Nanobody variants against a DUF2218 domain-containing protein

The target is a DUF2218 domain-containing protein from Alphaproteobacteria.

Target sequence: MNDQTSSPAAARSTAEVPTASASKYLQQLCKHFQHKVPATFNAYAGRISFPAGDCDLSADDGVLKMTVTAKVASDLAQLQDIVDRHLVRFAFREELKVVWQKA

Starting nanobody sequence: QWQLVESGGGLVQAGGSLRLSCTASGFTVSPWVMGWYRQTAGNEREWVAFIYADGGTDYADSVKGRFTISRDNAKNTVYLQMNSLKPEDTAVYYCATEYLSGARLEDYWGQGTPVTVSS

Co-folded model of the target and the binder:
């Protein structure tokens, strides 16, 4: 490996979403995707294994934390969008704001 | 070629009922999570209900107890029974599923069927 990072390296991004319903949305996201891809979860933590990468979720102290890890950097935006649009649609009435930070 | 076609929308008075239908062609609905969403102009689509491959269902809080999703696999059709309708249920209703191809997960939508609930 040289100084050039031209390979499709993995990429990671995190969003922390304040909501009193953090556990509800965590479980709802995981339950929804479990029908399509491997997913494991409880009331406090979850992991969804998409073909493009993983989404790790935690619900603690009224915050839903979501971390997407893409196998290929160019897929990061797709993973963010998948999780984002589902959360917004599930939590439509709360008008949640999701802001992703690269890790 | 996949297609989802919604029908059954219309004008109804508050307190009334409608039954929406979504018929699929080009694929079978039974192995997929099928859903209903609704949308008003200028807003994101709001999730309403899911029916899962195993027959389990889930509902948005705003419709629990009033709406029922169901599926008839022989007709390749998903239904949304909407009871005790309110003016705030006014929207275009979309049937949807998700298409997973390799690394990509895409939404697949019907054309929508408009529902108007008058007060």
């Amino acid at each position: 490996m040289n100084d050039q990072t031209s390979s499709p390296a993995a990429a990671r991004s995190t969003a922390e979403v304040p909501t009193a319903s953090a556990s509800k949305y965590l479980q709802q996201l995981c339950k929804h995707f479990q029908h399509k891809v491997p997913a494991t979860f409880n009331a406090y933590a979850g992991r969804i294994s998409f073909p493009a990468g993983d989404c790790d979720l935690s619900a603690d102290d009224g915050v839903l934390k979501m971390t997407v890890t893409a196998k290929v950097a160019s897929d990061l935006a797709q993973l963010q969008d998948i999780v984002d649009r589902h959360l917004v649609r599930f939590a439509f009435r709360e008008e949640l704001k999701v802001v992703w930070q690269k890790a | 070629q996949w297609q989802l076609v919604e029908s059954g929308g219309g004008l109804v008075q508050a307190g009334g009922s409608l039954r929406l239908s979504c018929t699929a062609s080009g694929f079978t609905v039974s192995p997929w999570v099928m859903g209903w969403y609704r949308q008003t102009a200028g807003n994101e689509r709001e999730w309403v209900a899911f029916i899962y491959a195993d027959g389990g269902t889930d509902y948005a809080d705003s419709v629990k107890g009033r709406f029922t999703i169901s599926r008839d696999n022989a007709k390749n059709t998903v239904y949304l029974q909407m009871n005790s309708l309110k003016p705030e249920d006014t929207a275009v209703y979309y049937c949807a599923t998700e298409y997973l191809s390799g690394a990509r997960l895409e939404d697949y939508w019907g054309q929508g069927t408009p529902v108007t609930v008058s007060s």

All structures and effects on binding described here are computed predictions, not laboratory measurements.

What happens when the nanobody takes F50P in CDR2 together with L105F in CDR3? The pair is predicted to impair binding severely relative to the parent sequence, meaning the best design so far. In the parent, binder F50 rests against target H32 and F90, while binder L105 contacts target F33 and I82. The variant cannot be placed reliably on the target. Proline may disturb the strand, or phenylalanine may crowd its site, but the two effects cannot be separated.

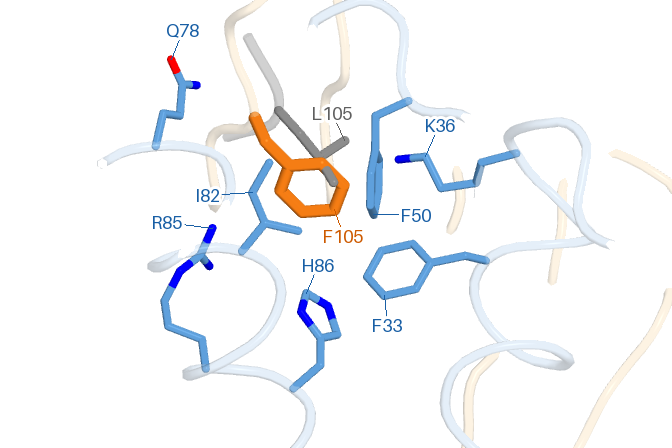
L105F is shown with the old side chain gray, the new one orange, and target residues including F33, I82 and R85 blue. These views use one predicted model apiece and draw its polar contacts as dashes; the description keeps to bonds found in a majority of the models.

Does removing a negative charge from CDR2 with D54S matter? The edit is predicted to be neutral and is not kept. The aspartate only grazes target H35, and serine makes no lasting contact, which suggests a peripheral position. A backbone hydrogen bond from binder R104 to target Q78 disappears at no apparent cost.

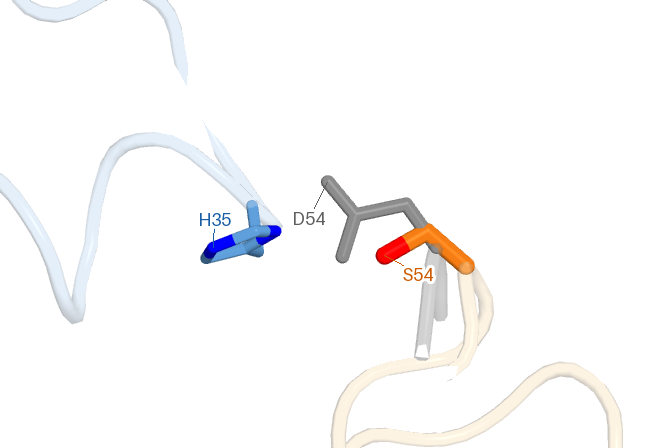
D54S is shown beside target H35.

Can methionine stand in for glutamate in CDR3, as E98M? Predicted affinity is far lower. Binder E98 hydrogen bonds to target H32 and H86 and lies against target K36, whereas the methionine design has no dependable binding pose. Methionine is similarly long and flexible but lacks the carboxylate, so the likely loss is a good hydrogen bond acceptor between the histidines.

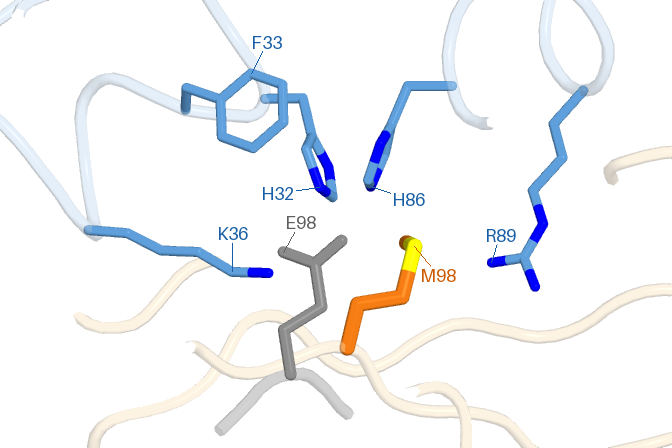
E98M is shown among target H32, F33, K36, H86 and R89.

How does E98Y fare at the same position? This design is expected to be a much weaker binder. No convincing complex emerges, so the new contacts are unknown. Tyrosine can hydrogen bond, but its bulky, uncharged ring probably cannot reproduce the way glutamate bridges target H32 and H86.

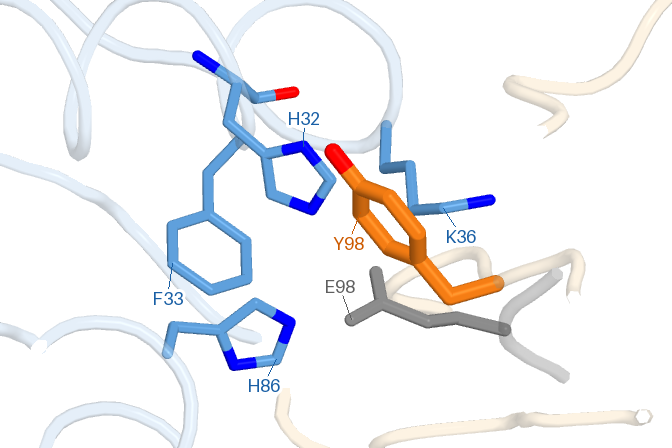
E98Y is laid onto the parent's pose near target H32, F33, K36 and H86.

What follows from combining W32Y in CDR1 with E106D in CDR3? The pair is predicted to improve binding greatly, and this design becomes the parent sequence. Binder W32 only brushes target K36, and the tyrosine has no persistent partner. Either acid at binder position 106 just reaches target R85. Elsewhere, binder E98 gains a salt bridge to target K36, and binder A103 meets target D75. The smaller side chains may let the loops settle better, but their own contacts do not explain the gain, and neither edit can be credited alone.

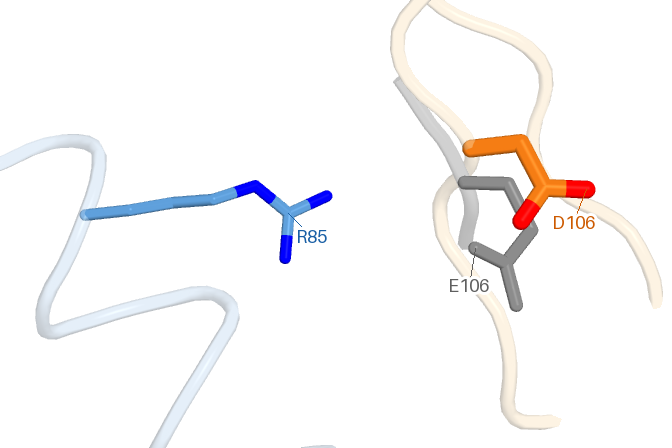
E106D is shown beside target R85.

What does Y52N, a change to a small polar residue in CDR2, do? It is predicted to be strongly deleterious. Binder Y52 leans on target H35 in the parent, and with asparagine the nanobody's placement becomes uncertain. Asparagine keeps some hydrogen bonding ability but presumably lacks the reach and flat surface needed to cover the histidine.

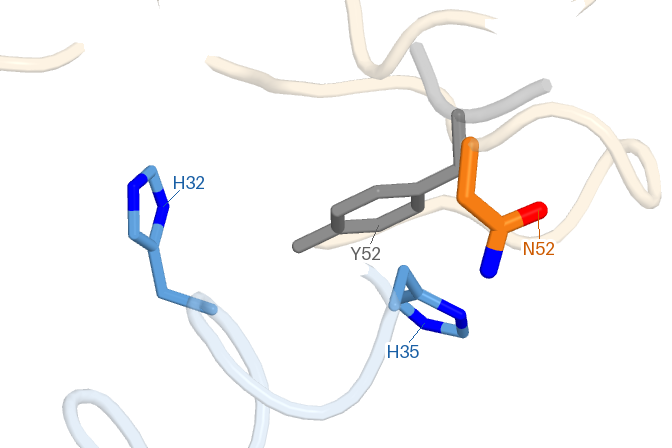
Y52N is shown with target H32 and H35.

How does F50L, which trades a CDR2 ring for a branched hydrophobic side chain, compare? It comes out behind in the prediction. Leucine still contacts target H32 and F90, just as phenylalanine does. The difference may lie in the quality of the packing, since a broad aromatic face can fit against those rings more fully than leucine can.

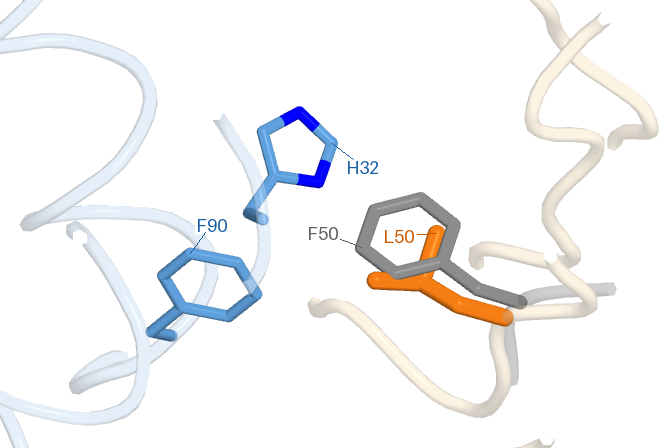
F50L is shown with target H32 and F90.

What is the effect of making E98T and G102L together in CDR3? Predicted affinity drops sharply. The parent's glutamate links target H32, H86 and K36, and its glycine sits at the edge of target P51, but the variant yields no trustworthy pose. Threonine is short and uncharged, which plausibly breaks the glutamate's network. Replacing a flexible glycine could also strain the loop, so the blame cannot be assigned.

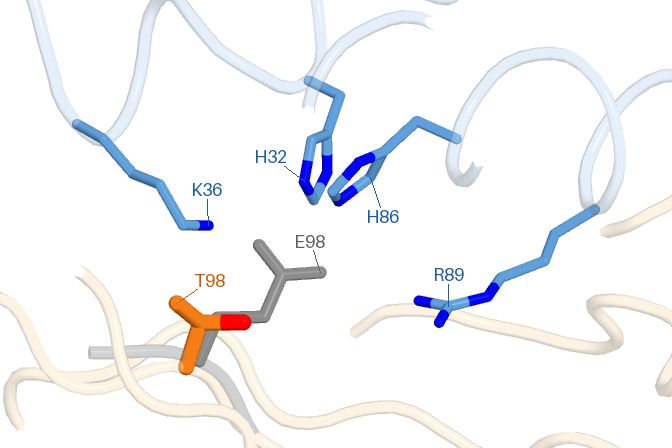
E98T is laid onto the parent's pose near target H32, K36, H86 and R89.

Does adding a methyl group to CDR2 with G56A change anything? The edit is predicted to be beneficial, and it joins W32Y and E106D in the parent sequence. Neither glycine nor alanine here is in sustained contact with the target. However, binder V33 and Y52 now pack against target H32, and Y52 also hydrogen bonds to it. Alanine may act indirectly, restricting the loop so that its neighbors are better placed.

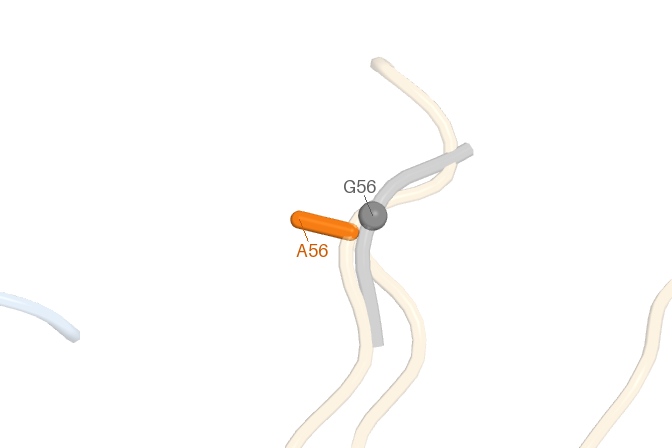
G56A is shown, with no target residue close enough to be drawn.

What if E98D shortens the CDR3 acid while keeping its charge? The design falls far behind in the prediction. Aspartate still hydrogen bonds to target H32 and H86, but its packing against target K36 gives way to a backbone hydrogen bond. Binder V33 shifts from target H32 to K36, binder W47 loses its backbone hydrogen bond to target R89, and binder L100 leaves target P51. Reaching the histidines with a shorter side chain seems to pull the wider interface out of position.

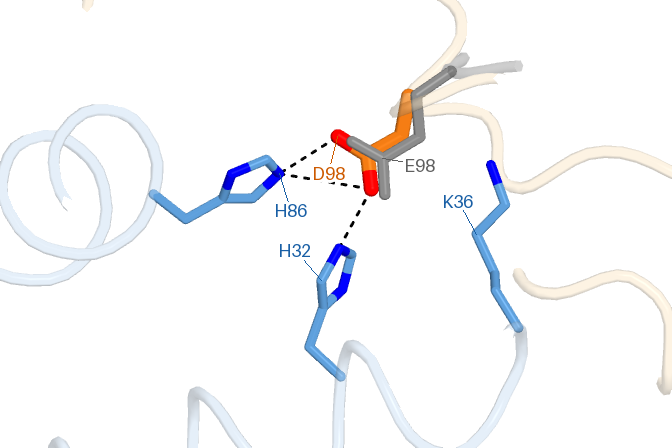
E98D is shown with target H32, K36 and H86.

How do Y52W in CDR2 and D106K in CDR3 perform together? They are predicted to impair binding heavily. Tryptophan stays against target H35 but gives up the tyrosine's hydrogen bond and packing with target H32. Lysine, like the aspartate before it, makes only marginal contact with target R85, though it now brings a positive charge near that arginine. Either change could contribute.

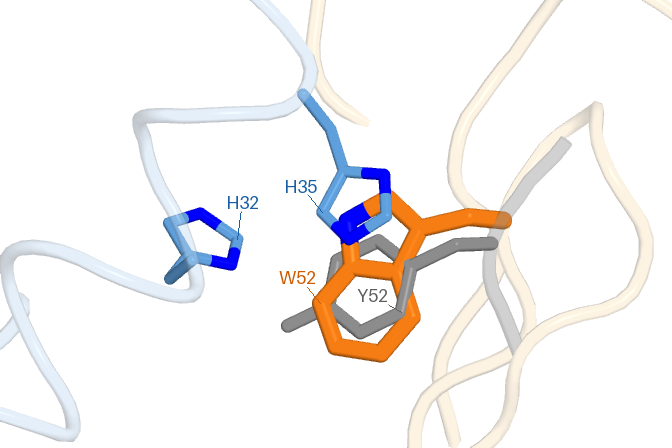
Y52W is shown beside target H32 and H35.

And what of a smaller ring at that CDR2 position, Y52H? This design is expected to be a weaker binder. Histidine contacts target H32 and H35 but lacks the tyrosine's hydrogen bond to H32, perhaps because it is too short. Elsewhere, the nanobody gains contacts with target Q28 and H86, while binder N43 leaves target F92, binder L105 leaves target F33, and the backbone bond from binder W47 to target R89 is lost.

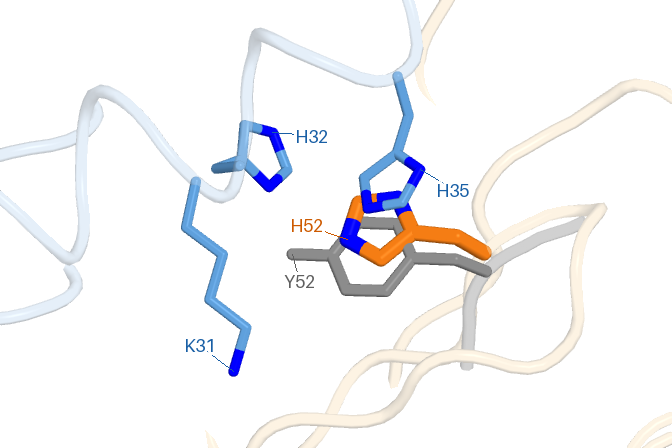
Y52H is shown with target K31, H32 and H35.

What does a proline in CDR1, T28P, bring? Predicted affinity is essentially unchanged, and the parent keeps its threonine. Neither residue engages the target in a lasting way. This part of the loop appears to accept a more rigid backbone without benefiting from it.

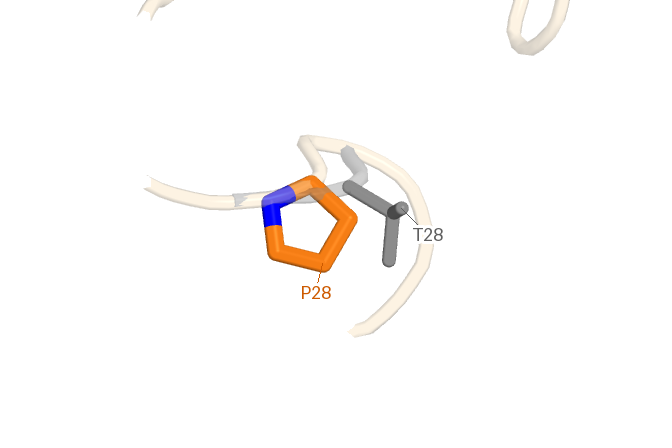
T28P is shown, with no target residue near enough to appear.

Where does a design with F50M in CDR2 and D106A in CDR3 land? It comes out far behind the parent sequence in the prediction. Methionine retains target H32 but loses target F90, and alanine gives up a faint contact with target R85. Binder V33 also parts from target H32, and binder L105 from target F33. A cost from losing the ring would agree with F50L, although removing an acid near arginine may add to it.

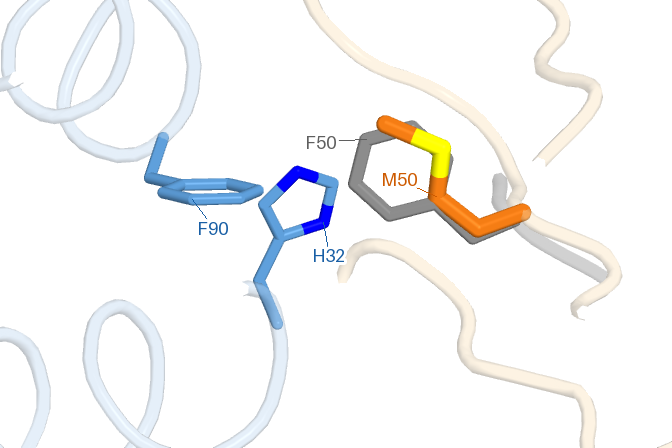
F50M is shown beside target H32 and F90.

What happens when L105D puts a charge in place of a CDR3 leucine? The edit is predicted to be highly deleterious. Leucine nestles against target F33, K36 and I82. Aspartate forms salt bridges with target K36 and R85, and it keeps the I82 contact and the backbone hydrogen bond to R85. However, it loses F33, and binder E98 no longer lies against K36. The new salt bridges probably cannot repay the cost of placing a charge in a partly hydrophobic site.

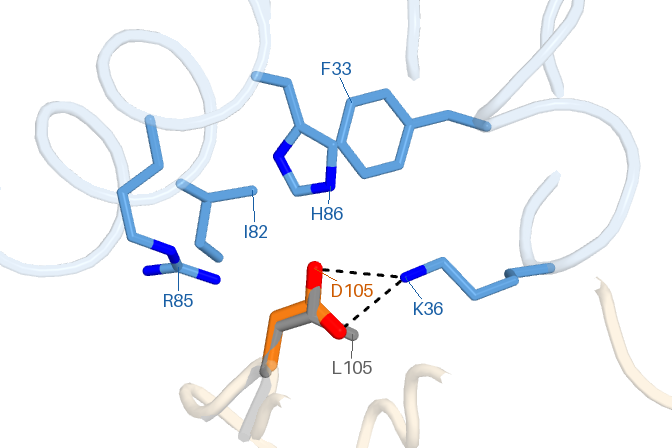
L105D is shown among target F33, K36, I82, R85 and H86.

Does a larger CDR3 side chain, through L100Y, make a difference? The design comes out about level in the prediction and is not carried forward. Tyrosine keeps the leucine's contact with target P51 and extends to target V37. Binder A103 picks up target A52, while binder L105 loses target F33, so the gains and the loss may cancel.

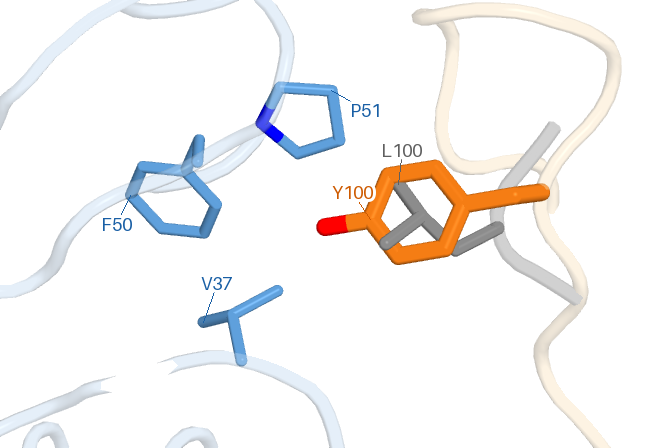
L100Y is shown with the target's V37, F50 and P51.

How does E98D behave alongside another CDR3 edit, R104Y? Predicted affinity is much lower. Aspartate now holds only its hydrogen bond to target H32, without the glutamate's contacts to target H86 and K36. Tyrosine rests on target Q78 as the arginine does. Binder V33 and L100 lose target H32 and P51 respectively, as they do with E98D alone, which makes the shortened acid the likelier cause.

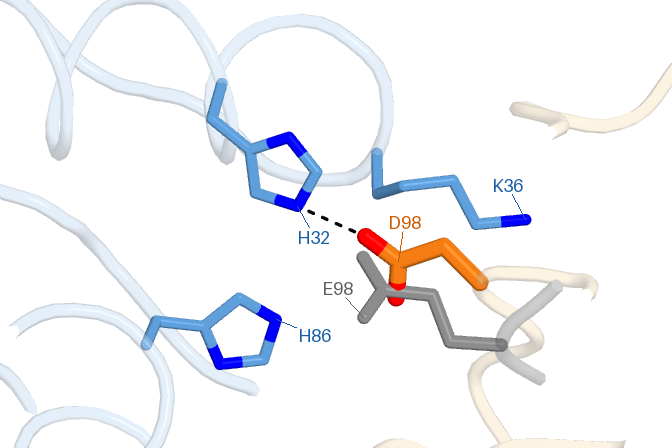
E98D in this design is shown near target H32, K36 and H86.

What results from pairing Y52W in CDR2 with L100T in CDR3? The design is expected to be a far weaker binder. In the parent, the tyrosine engages target H32 and H35 and the leucine covers target P51, but the variant has no well-defined place on the target. Both designs containing Y52W do poorly, which casts suspicion on tryptophan, though it is never tested alone.

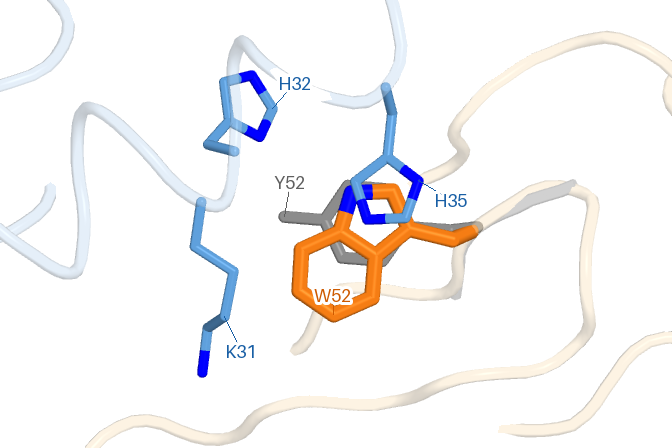
Y52W is laid onto the parent's pose near target K31, H32 and H35.

What about F50W in CDR2 with R104K in CDR3? Together they are predicted to impair binding greatly. Tryptophan touches target H32 but not F90, and binder L105 loses target K36. Lysine preserves the packing against target Q78 and adds a backbone hydrogen bond to it. This points toward a poor fit for the larger ring, without proving it.

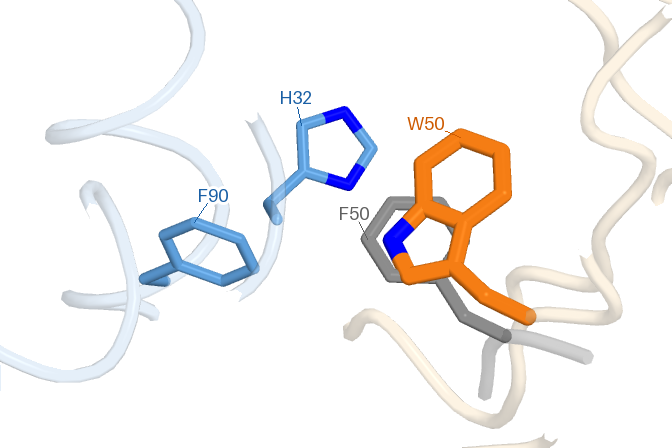
F50W is shown with target H32 and F90.

The best design overall carries W32Y, G56A and E106D. It is expected to be a much stronger binder than the starting nanobody, and its interface is predicted with confidence.

Final sequence: QWQLVESGGGLVQAGGSLRLSCTASGFTVSPYVMGWYRQTAGNEREWVAFIYADGATDYADSVKGRFTISRDNAKNTVYLQMNSLKPEDTAVYYCATEYLSGARLDDYWGQGTPVTVSS

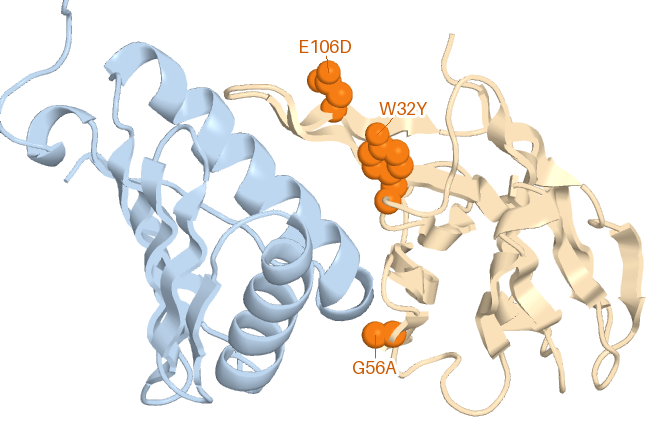
The final complex is shown with the target pale blue, the binder pale orange, and the side chains that differ from the start as orange spheres.

The predictions favor a binder that fits closely around the target's histidines. Binder position 98 calls for glutamate, which bridges target H32 and H86 while lying against K36, and even aspartate is a poor substitute. Position 50 does best with phenylalanine against target H32 and F90, and position 52 with tyrosine against target H32 and H35. At position 105, leucine suits the patch around target F33 and I82 far better than aspartate.

Around this core, binder D58, D61 and D107 pair with the target's K31, K24 and the arginines R85 and R89, respectively. Framework residues, including Y37, E44, W47 and W109, cover the target's stretch from V88 to F92. These positions are not varied, so their importance is inferred from contacts alone.

The predicted gains come from modest changes at or beyond the edge of the interface: alanine at binder position 56, and tyrosine at 32 together with aspartate at 106. Binder positions 28, 54 and 100 tolerate the single edits tried. The predictions argue against shortening or neutralizing the binder's E98, resizing or removing its rings at 50 and 52, and trading hydrophobic packing at 105 for salt bridges.